# Fitting a nanobody to a DUF6916 domain

How does a binder cover exposed hydrocarbon while satisfying the polar groups around it? That is the problem at this site on a DUF6916 domain-containing protein from a Saprospiraceae bacterium, where largely hydrophobic strands lie beside a loop that mixes leucines with glutamates.

The target sequence is: MNIATFQELVGQEFKVTFSEEHEYMLTLAKVLEGNPIPELELEPYTLEFIGDVDSPVYSQGSFVVNHEKLGDMTLFLIPRQPDKNGIYYDCIVS

The starting nanobody (VHH) is: QVQLVETGGGLVQPGGSLRLSCTASGFTFDIFIMTWYRQAPGKQRELVAVINGDGSKANYTDSVRGRFTISRDNTKNMVYLQMNSLKPEDTAVYYCNVYGSDSWGQGTQVTVSS

Co-folded model of the target and the binder:
């Protein structure tokens, strides 16, 4: 699975299962290229997921993320500070 | 829940070799960047090596470049660190980690001493 696969899905909703009975639709808002730690000199990318501002904020962890075209994945999601637009989660992949 | 178990450490003489293993579970392993860090007593944890999801690209801190090799086996959810030409300054607890995460295993001790 590569960056182009996710770039095609920007703007679409993914079902994230944070726990039993706590499933939320998050939107894949951006696929950000670049190395967040320059000394690594790799080509990672970050999947930015955004949830509804009224949703609970979950601590970082691995969660099942589903999209109809990709099926189930267990992704490590890192929350960011919420703002007026929503609750953000980053997934750093390559 | 991310779980990481490091093994393969031990006592070795200068110039010797060790191979560290990391068993990973609880996430879709083959798309995440995996790293090795080390921490000597009284020092900050430092990055040693990094490998991308499919194993096609790797990088190293300067002090180990040419001596250490990171690799992964995505069919077994394993990361490895082959350490050759070991020096006393390589003495540390070695940890594998999912890049960007705060999930840490117990680490494995490497001691290089004559």
């Amino acid at each position: 699975m590569n960056i182009a696969t996710f770039q095609e899905l920007v703007g679409q909703e993914f079902k994230v299962t944070f726990s039993e009975e706590h499933e939320y639709m998050l939107t894949l808002a951006k696929v950000l290229e670049g190395n967040p730690i320059p000394e690594l000199e790799l080509e990672p990318y970050t999947l930015e997921f955004i949830g509804d501002v009224d949703s609970p904020v979950y601590s970082q962890g691995s969660f099942v993320v589903n999209h109809e075209k990709l099926g189930d994945m267990t992704l490590f999601l890192i929350p960011r500070q919420p703002d007026k637009n929503g609750i953000y989660y980053d997934c750093i992949v390559s | 829940q991310v779980q990481l178990v490091e093994t393969g450490g031990g006592l070795v003489q200068p110039g010797g070799s060790l191979r560290l293993s990391c068993t990973a579970s609880g996430f879709t392993f083959d798309i995440f960047i995996m790293t090795w860090y080390r921490q000597a007593p009284g020092k900050q944890r430092e990055l040693v090596a990094v490998i991308n999801g499919d194993g096609s690209k790797a990088n190293y801190t300067d002090s180990v470049r040419g001596r250490f090799t990171i690799s992964r086996d995505n069919t077994k959810n394993m990361v490895y660190l082959q350490m050759n030409s070991l020096k006393p300054e390589d003495t540390a607890v070695y940890y594998c980690n999912v890049y960007g995460s705060d999930s840490w295993g117990q680490g494995t001790q490497v001691t290089v001493s004559s």

All structures and binding outcomes here are predictions, untested by experiment. Numbering is sequential along each chain and follows no antibody scheme. Each round edits the best binder so far, the incumbent, and is judged against it.

## Round 1

What is your call on I31→R: keep, cut, or indifferent? Cut; predicted binding worsens. In CDR1, I31 rests against target V93 and shares a backbone hydrogen bond with target S94. The arginine variant cannot be placed reliably, perhaps because charge suits this nonpolar contact poorly.

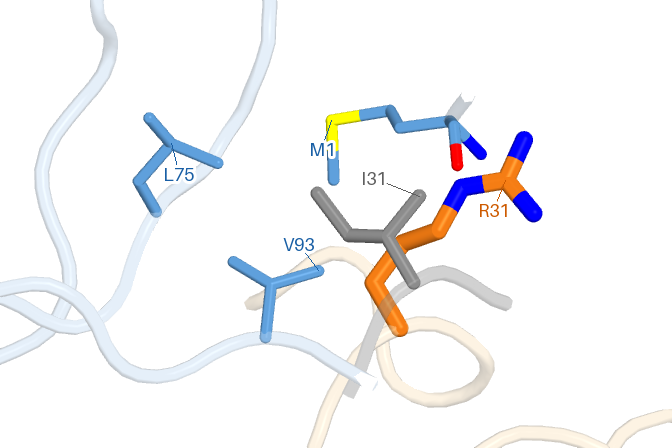
I31→R is shown with the old side chain gray, the new one orange, and target M1, L75 and V93 blue. Throughout, dashed lines are the polar contacts of just the one model drawn; the description keeps to bonds found in a majority of the models.

## Round 2

Does F27→Q leave binding unchanged? No, predicted binding goes down. CDR1 residue F27 only grazes target S62 and T74, yet glutamine leaves the pose uncertain. A hydrophobic side chain here may help shape the binder's loop.

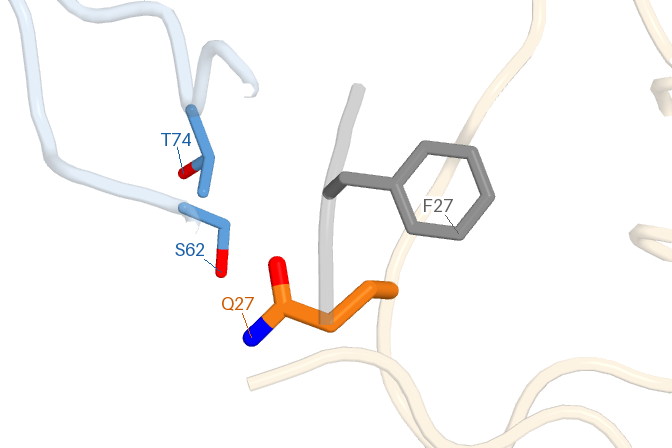
F27→Q is laid onto the incumbent's pose beside target S62 and T74.

## Round 3

Would you expect I51→E to gain, lose or retain binding? It is predicted to lose binding. I51, in CDR2, hardly reaches target L42, and the variant has no dependable pose. This position usually faces the nanobody's core, where a carboxylate would be costly.

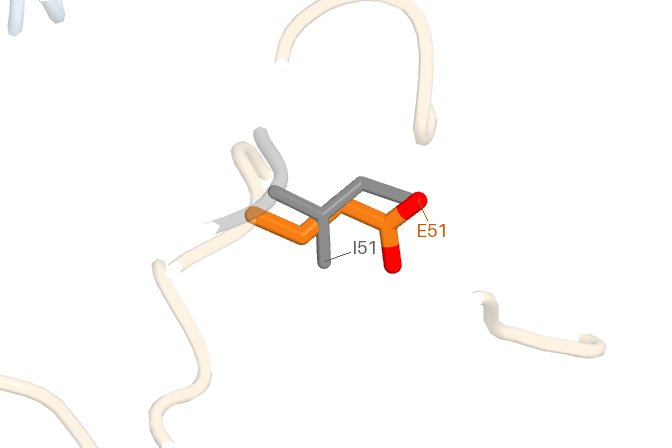
I51→E is shown with no target residue close enough to draw.

## Round 4

Is N59→Y one to keep, cut, or shrug at? Shrug; computed binding is about level, and the incumbent stays. In CDR2, N59 lies against target L40 and hydrogen-bonds to its backbone. Tyrosine preserves only the packing, and binder D102 loses its bond to target Q60. The ring's broader surface may compensate.

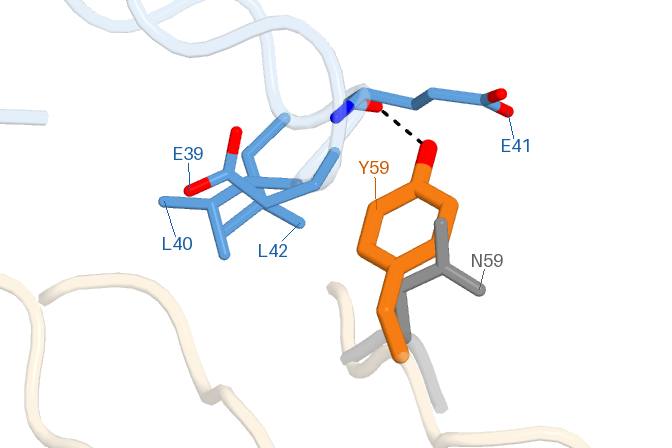
N59→Y appears beside target E39, L40, E41 and L42.

## Round 5

Does V50→A leave binding where it is? No, predicted binding rises sharply, making this the incumbent. V50, at the start of CDR2, contacts target L40 and L42, whereas alanine reaches only L40. Binder I33 now also meets L40, and binder D102 bonds to target Q60 through its backbone instead of its side chain. The smaller residue may let the target loop settle more comfortably.

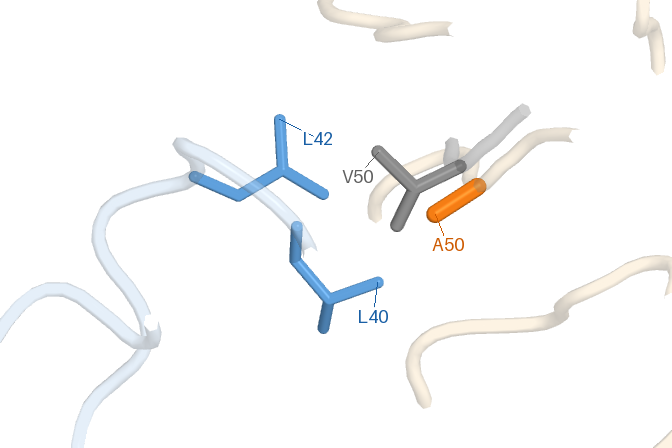
V50→A appears with target L40 and L42.

## Round 6

Is I51→F likely to gain, lose or hold binding? The prediction is a loss. Either CDR2 side chain merely brushes target L42. Binder K57 gains contacts with target E41 and L42, but binder I33 loses target L40. As with glutamate, the cause may be a poorer fit within the nanobody.

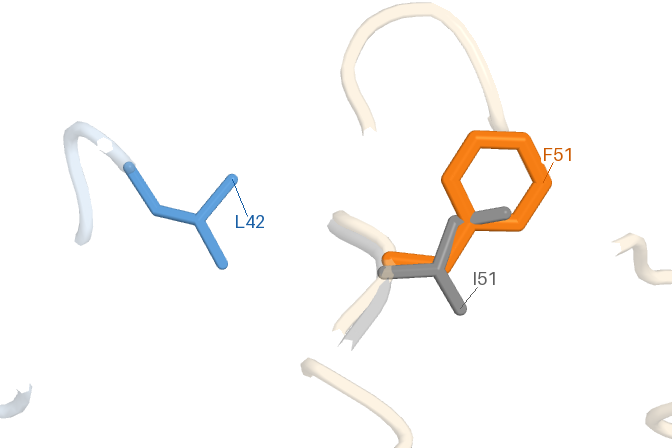
I51→F is shown near target L42.

## Round 7

How would you call I31→L: keep, cut, or indifferent? Keep; modelled binding improves, and this becomes the incumbent. Leucine retains both the packing against target V93 and the backbone bond with target S94. These unchanged CDR1 contacts do not explain the gain.

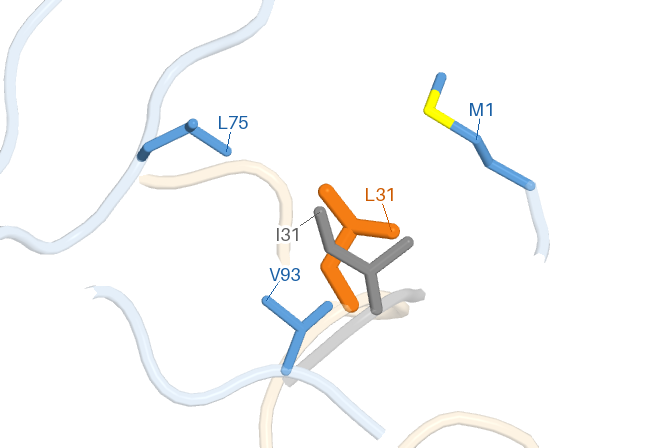
I31→L appears with target M1, L75 and V93.

## Round 8

Is binding unchanged by G53→L/N59→K/G100→R? No, predicted binding falls steeply. In CDR2, the G53 backbone bonds to target S94 and N59 holds target L40, while G100 in CDR3 skims target Q60, F76 and I78. The variant yields no trustworthy pose. Bulky replacements for glycine may crowd the interface, but no single edit can be blamed.

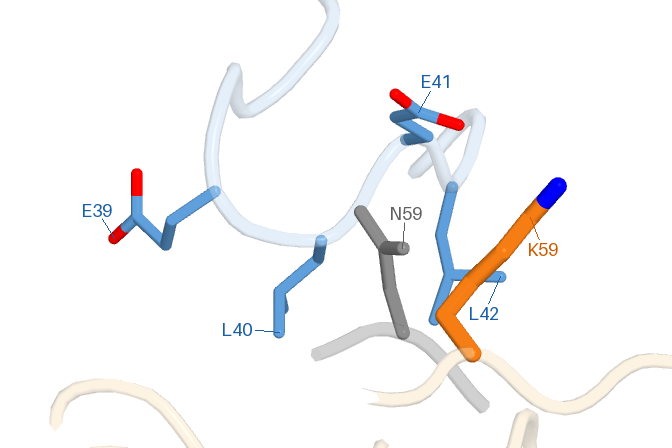
N59→K is shown beside target E39, L40, E41 and L42.

## Round 9

Should I33→H gain, lose or retain binding? It is expected to retain it, so the incumbent stands. Histidine preserves this CDR1 position's packing with target L42, P44 and S94, adds I37, and hydrogen-bonds to S94. Binder L31 and N59 also gain packing. However, binder K57 loses its salt bridge to target E43, and binder D102 its bond to target Q60, so the changes may cancel.

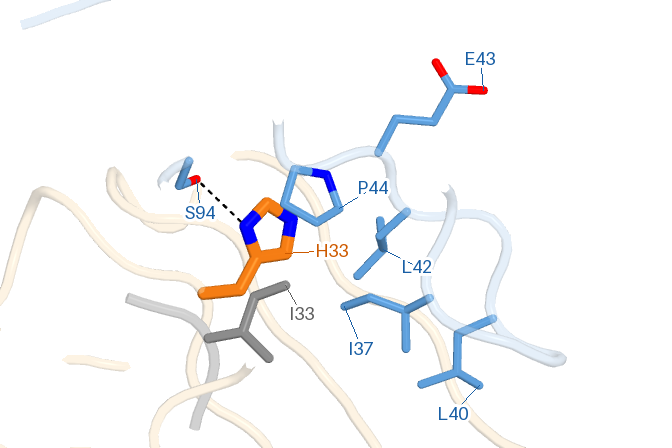
I33→H appears among target I37, L40, L42, E43, P44 and S94.

## Round 10

Keep, cut, or indifferent for G26→T/F27→Y/K57→A? Cut; predicted binding is far worse. In CDR1, position 26 loses its backbone bond to target S62, and Y27 only grazes target T74. In CDR2, alanine removes the salt bridge to target E43. Binder Q1, F32 and D102 also lose contacts, and the edits' separate effects are unknown.

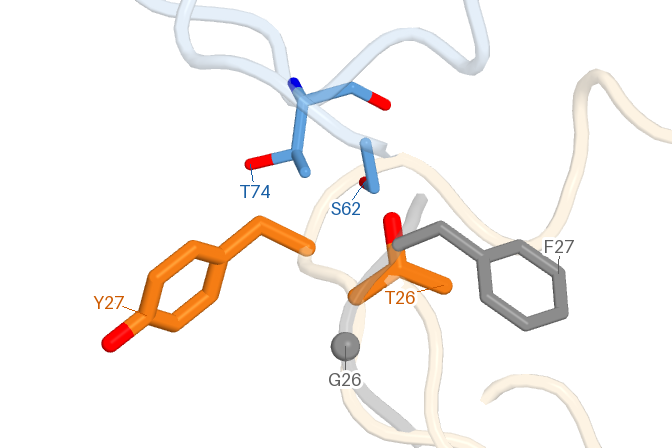
G26→T/F27→Y appears with target S62 and T74.

## Round 11

Does D30→S leave binding unchanged? Yes, computed binding is about the same, and the incumbent remains. Neither residue at this CDR1 position contacts the target steadily, which may be why removing the charge matters little.

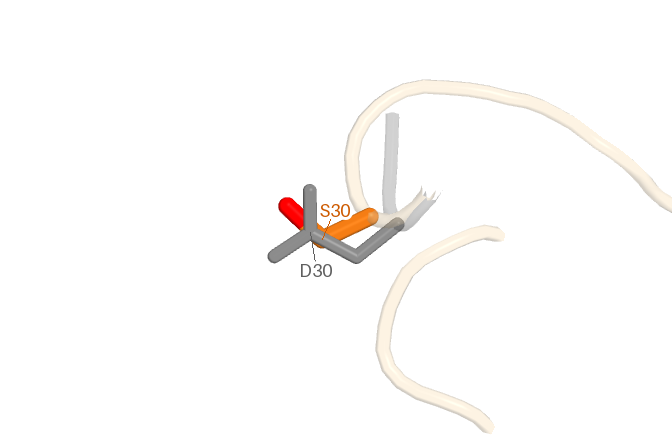
D30→S is shown with no target residue within drawing range.

## Round 12

What do you expect of L31→Y/F32→E/S101→R: gain, loss or no change? A large loss is predicted. In CDR1, L31 meets target V93 and F32 nestles among target L75, F76, C91 and I92, while S101 in CDR3 touches F76. No reliable pose emerges afterward. A carboxylate in that hydrophobic patch is a plausible cause, though it is not tested alone.

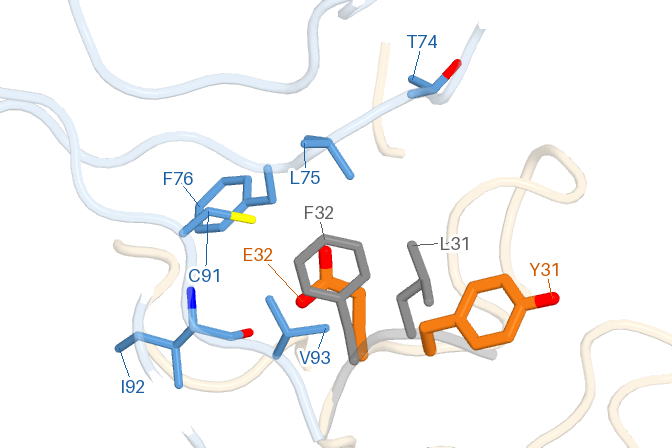
L31→Y/F32→E is laid onto the incumbent's pose near target L75, F76, C91, I92 and V93.

## Round 13

Would you keep F27→R, cut it, or call it even? Cut it; modelled binding worsens greatly. Where phenylalanine makes only glancing contact, arginine lies against target V64 and T74, and CDR3 gains hydrogen bonds to target Q60. Yet binder Q1 and G26 lose their bonds to target S62, suggesting that the new contacts come at the cost of CDR1's alignment.

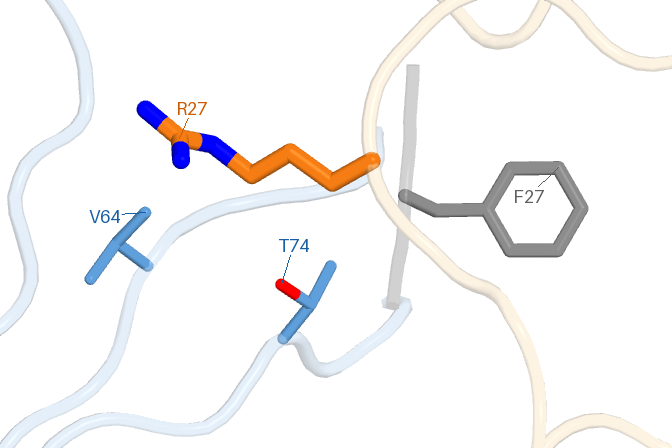
F27→R appears with target V64 and T74, the old binder laid onto the new pose.

## Round 14

Does binding stay level with G26→D/F27→L/D30→S? No, predicted binding climbs greatly, and all three CDR1 edits enter the incumbent. D26 keeps the backbone bond to target S62, L27 brushes target F76 as well as S62 and T74, and S30 still has no steady partner. Binder Q1 loses a bond to S62, and binder F32 loses target I92. These contacts do not explain the gain. D30→S is neutral alone, which points toward the other edits without separating them.

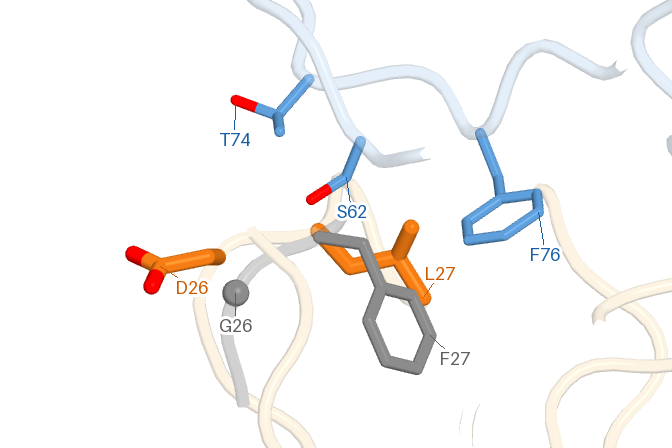
G26→D/F27→L appears with target S62, T74 and F76.

## Round 15

Will T28→R gain, lose or hold binding? It is predicted to lose binding. In CDR1, T28 pairs backbone to backbone with target T74, and its hydroxyl also bonds to that backbone. Arginine keeps the pairing and reaches target M73 but forfeits the hydroxyl's bond. Binder Q1 and V2 also lose bonds to target S62, and the added packing apparently cannot compensate.

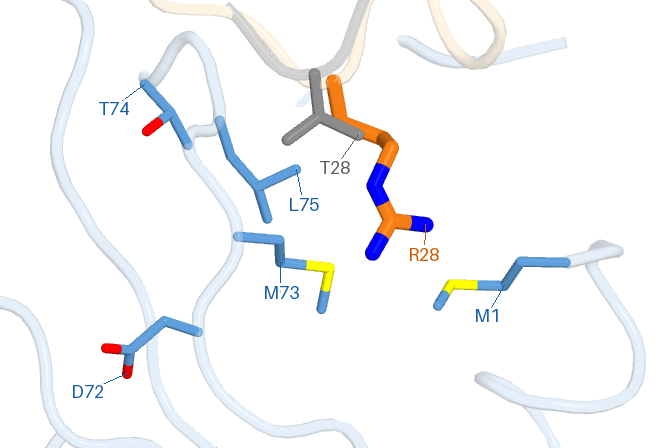
T28→R appears with target M1, D72, M73, T74 and L75.

## Round 16

What is the verdict on S103→T: keep, cut, or indifferent? Indifferent; predicted binding is flat, so serine stays. Both CDR3 residues only skim target Q60 and F76, probably leaving the extra methyl little to do.

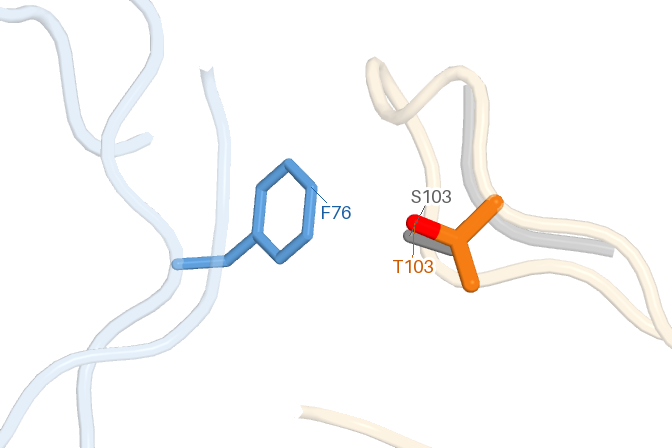
S103→T is shown near target F76.

## Round 17

Does K57→R leave binding as it is? Yes, computed binding is about level, and lysine stays. Either positive side chain at this CDR2 position forms the salt bridge with target E43.

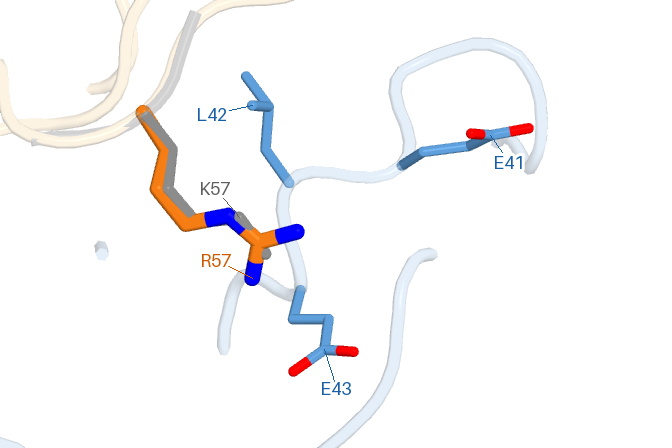
K57→R appears with target E41, L42 and E43.

## What this target wants

The best design carries G26→D/F27→L/D30→S/I31→L/V50→A. Its interface is modelled with confidence, and it is predicted to bind far better than the start.

Its sequence is: QVQLVETGGGLVQPGGSLRLSCTASDLTFSLFIMTWYRQAPGKQRELVAAINGDGSKANYTDSVRGRFTISRDNTKNMVYLQMNSLKPEDTAVYYCNVYGSDSWGQGTQVTVSS

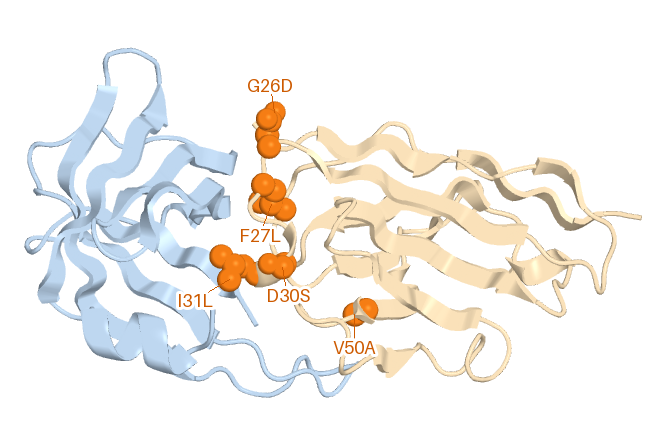
The final complex shows the target pale blue, the binder pale orange, and side chains that differ from the start as orange spheres.

The predictions favor hydrophobic packing framed by hydrogen bonds. Binder F32 covers target L75, F76, C91 and V93, and binder Y99 meets target I37 and I92, though neither is varied alone. At binder position 31, leucine is preferred to isoleucine. Around them, binder Q1, V2 and D26 bond to target S62, binder T28 to target T74, and binder L31 and G53 to target S94.

Facing the target's leucine and glutamate loop, the predictions favor a small alanine at binder position 50 and isoleucine at 51. They tolerate isoleucine or histidine at 33, lysine or arginine at 57, and asparagine or tyrosine at 59. In CDR1, they favor a nonpolar residue at 27, with leucine faring best in the company of D26 and S30.

They disfavor arginine at binder positions 27, 28 and 31, glutamine at 27, and glutamate or phenylalanine at 51. Charge at 32 and bulk at 53 or 100 are suspect, though only from combined edits. Added contacts do not guarantee better predicted binding here, and residues that scarcely meet the target can still matter greatly.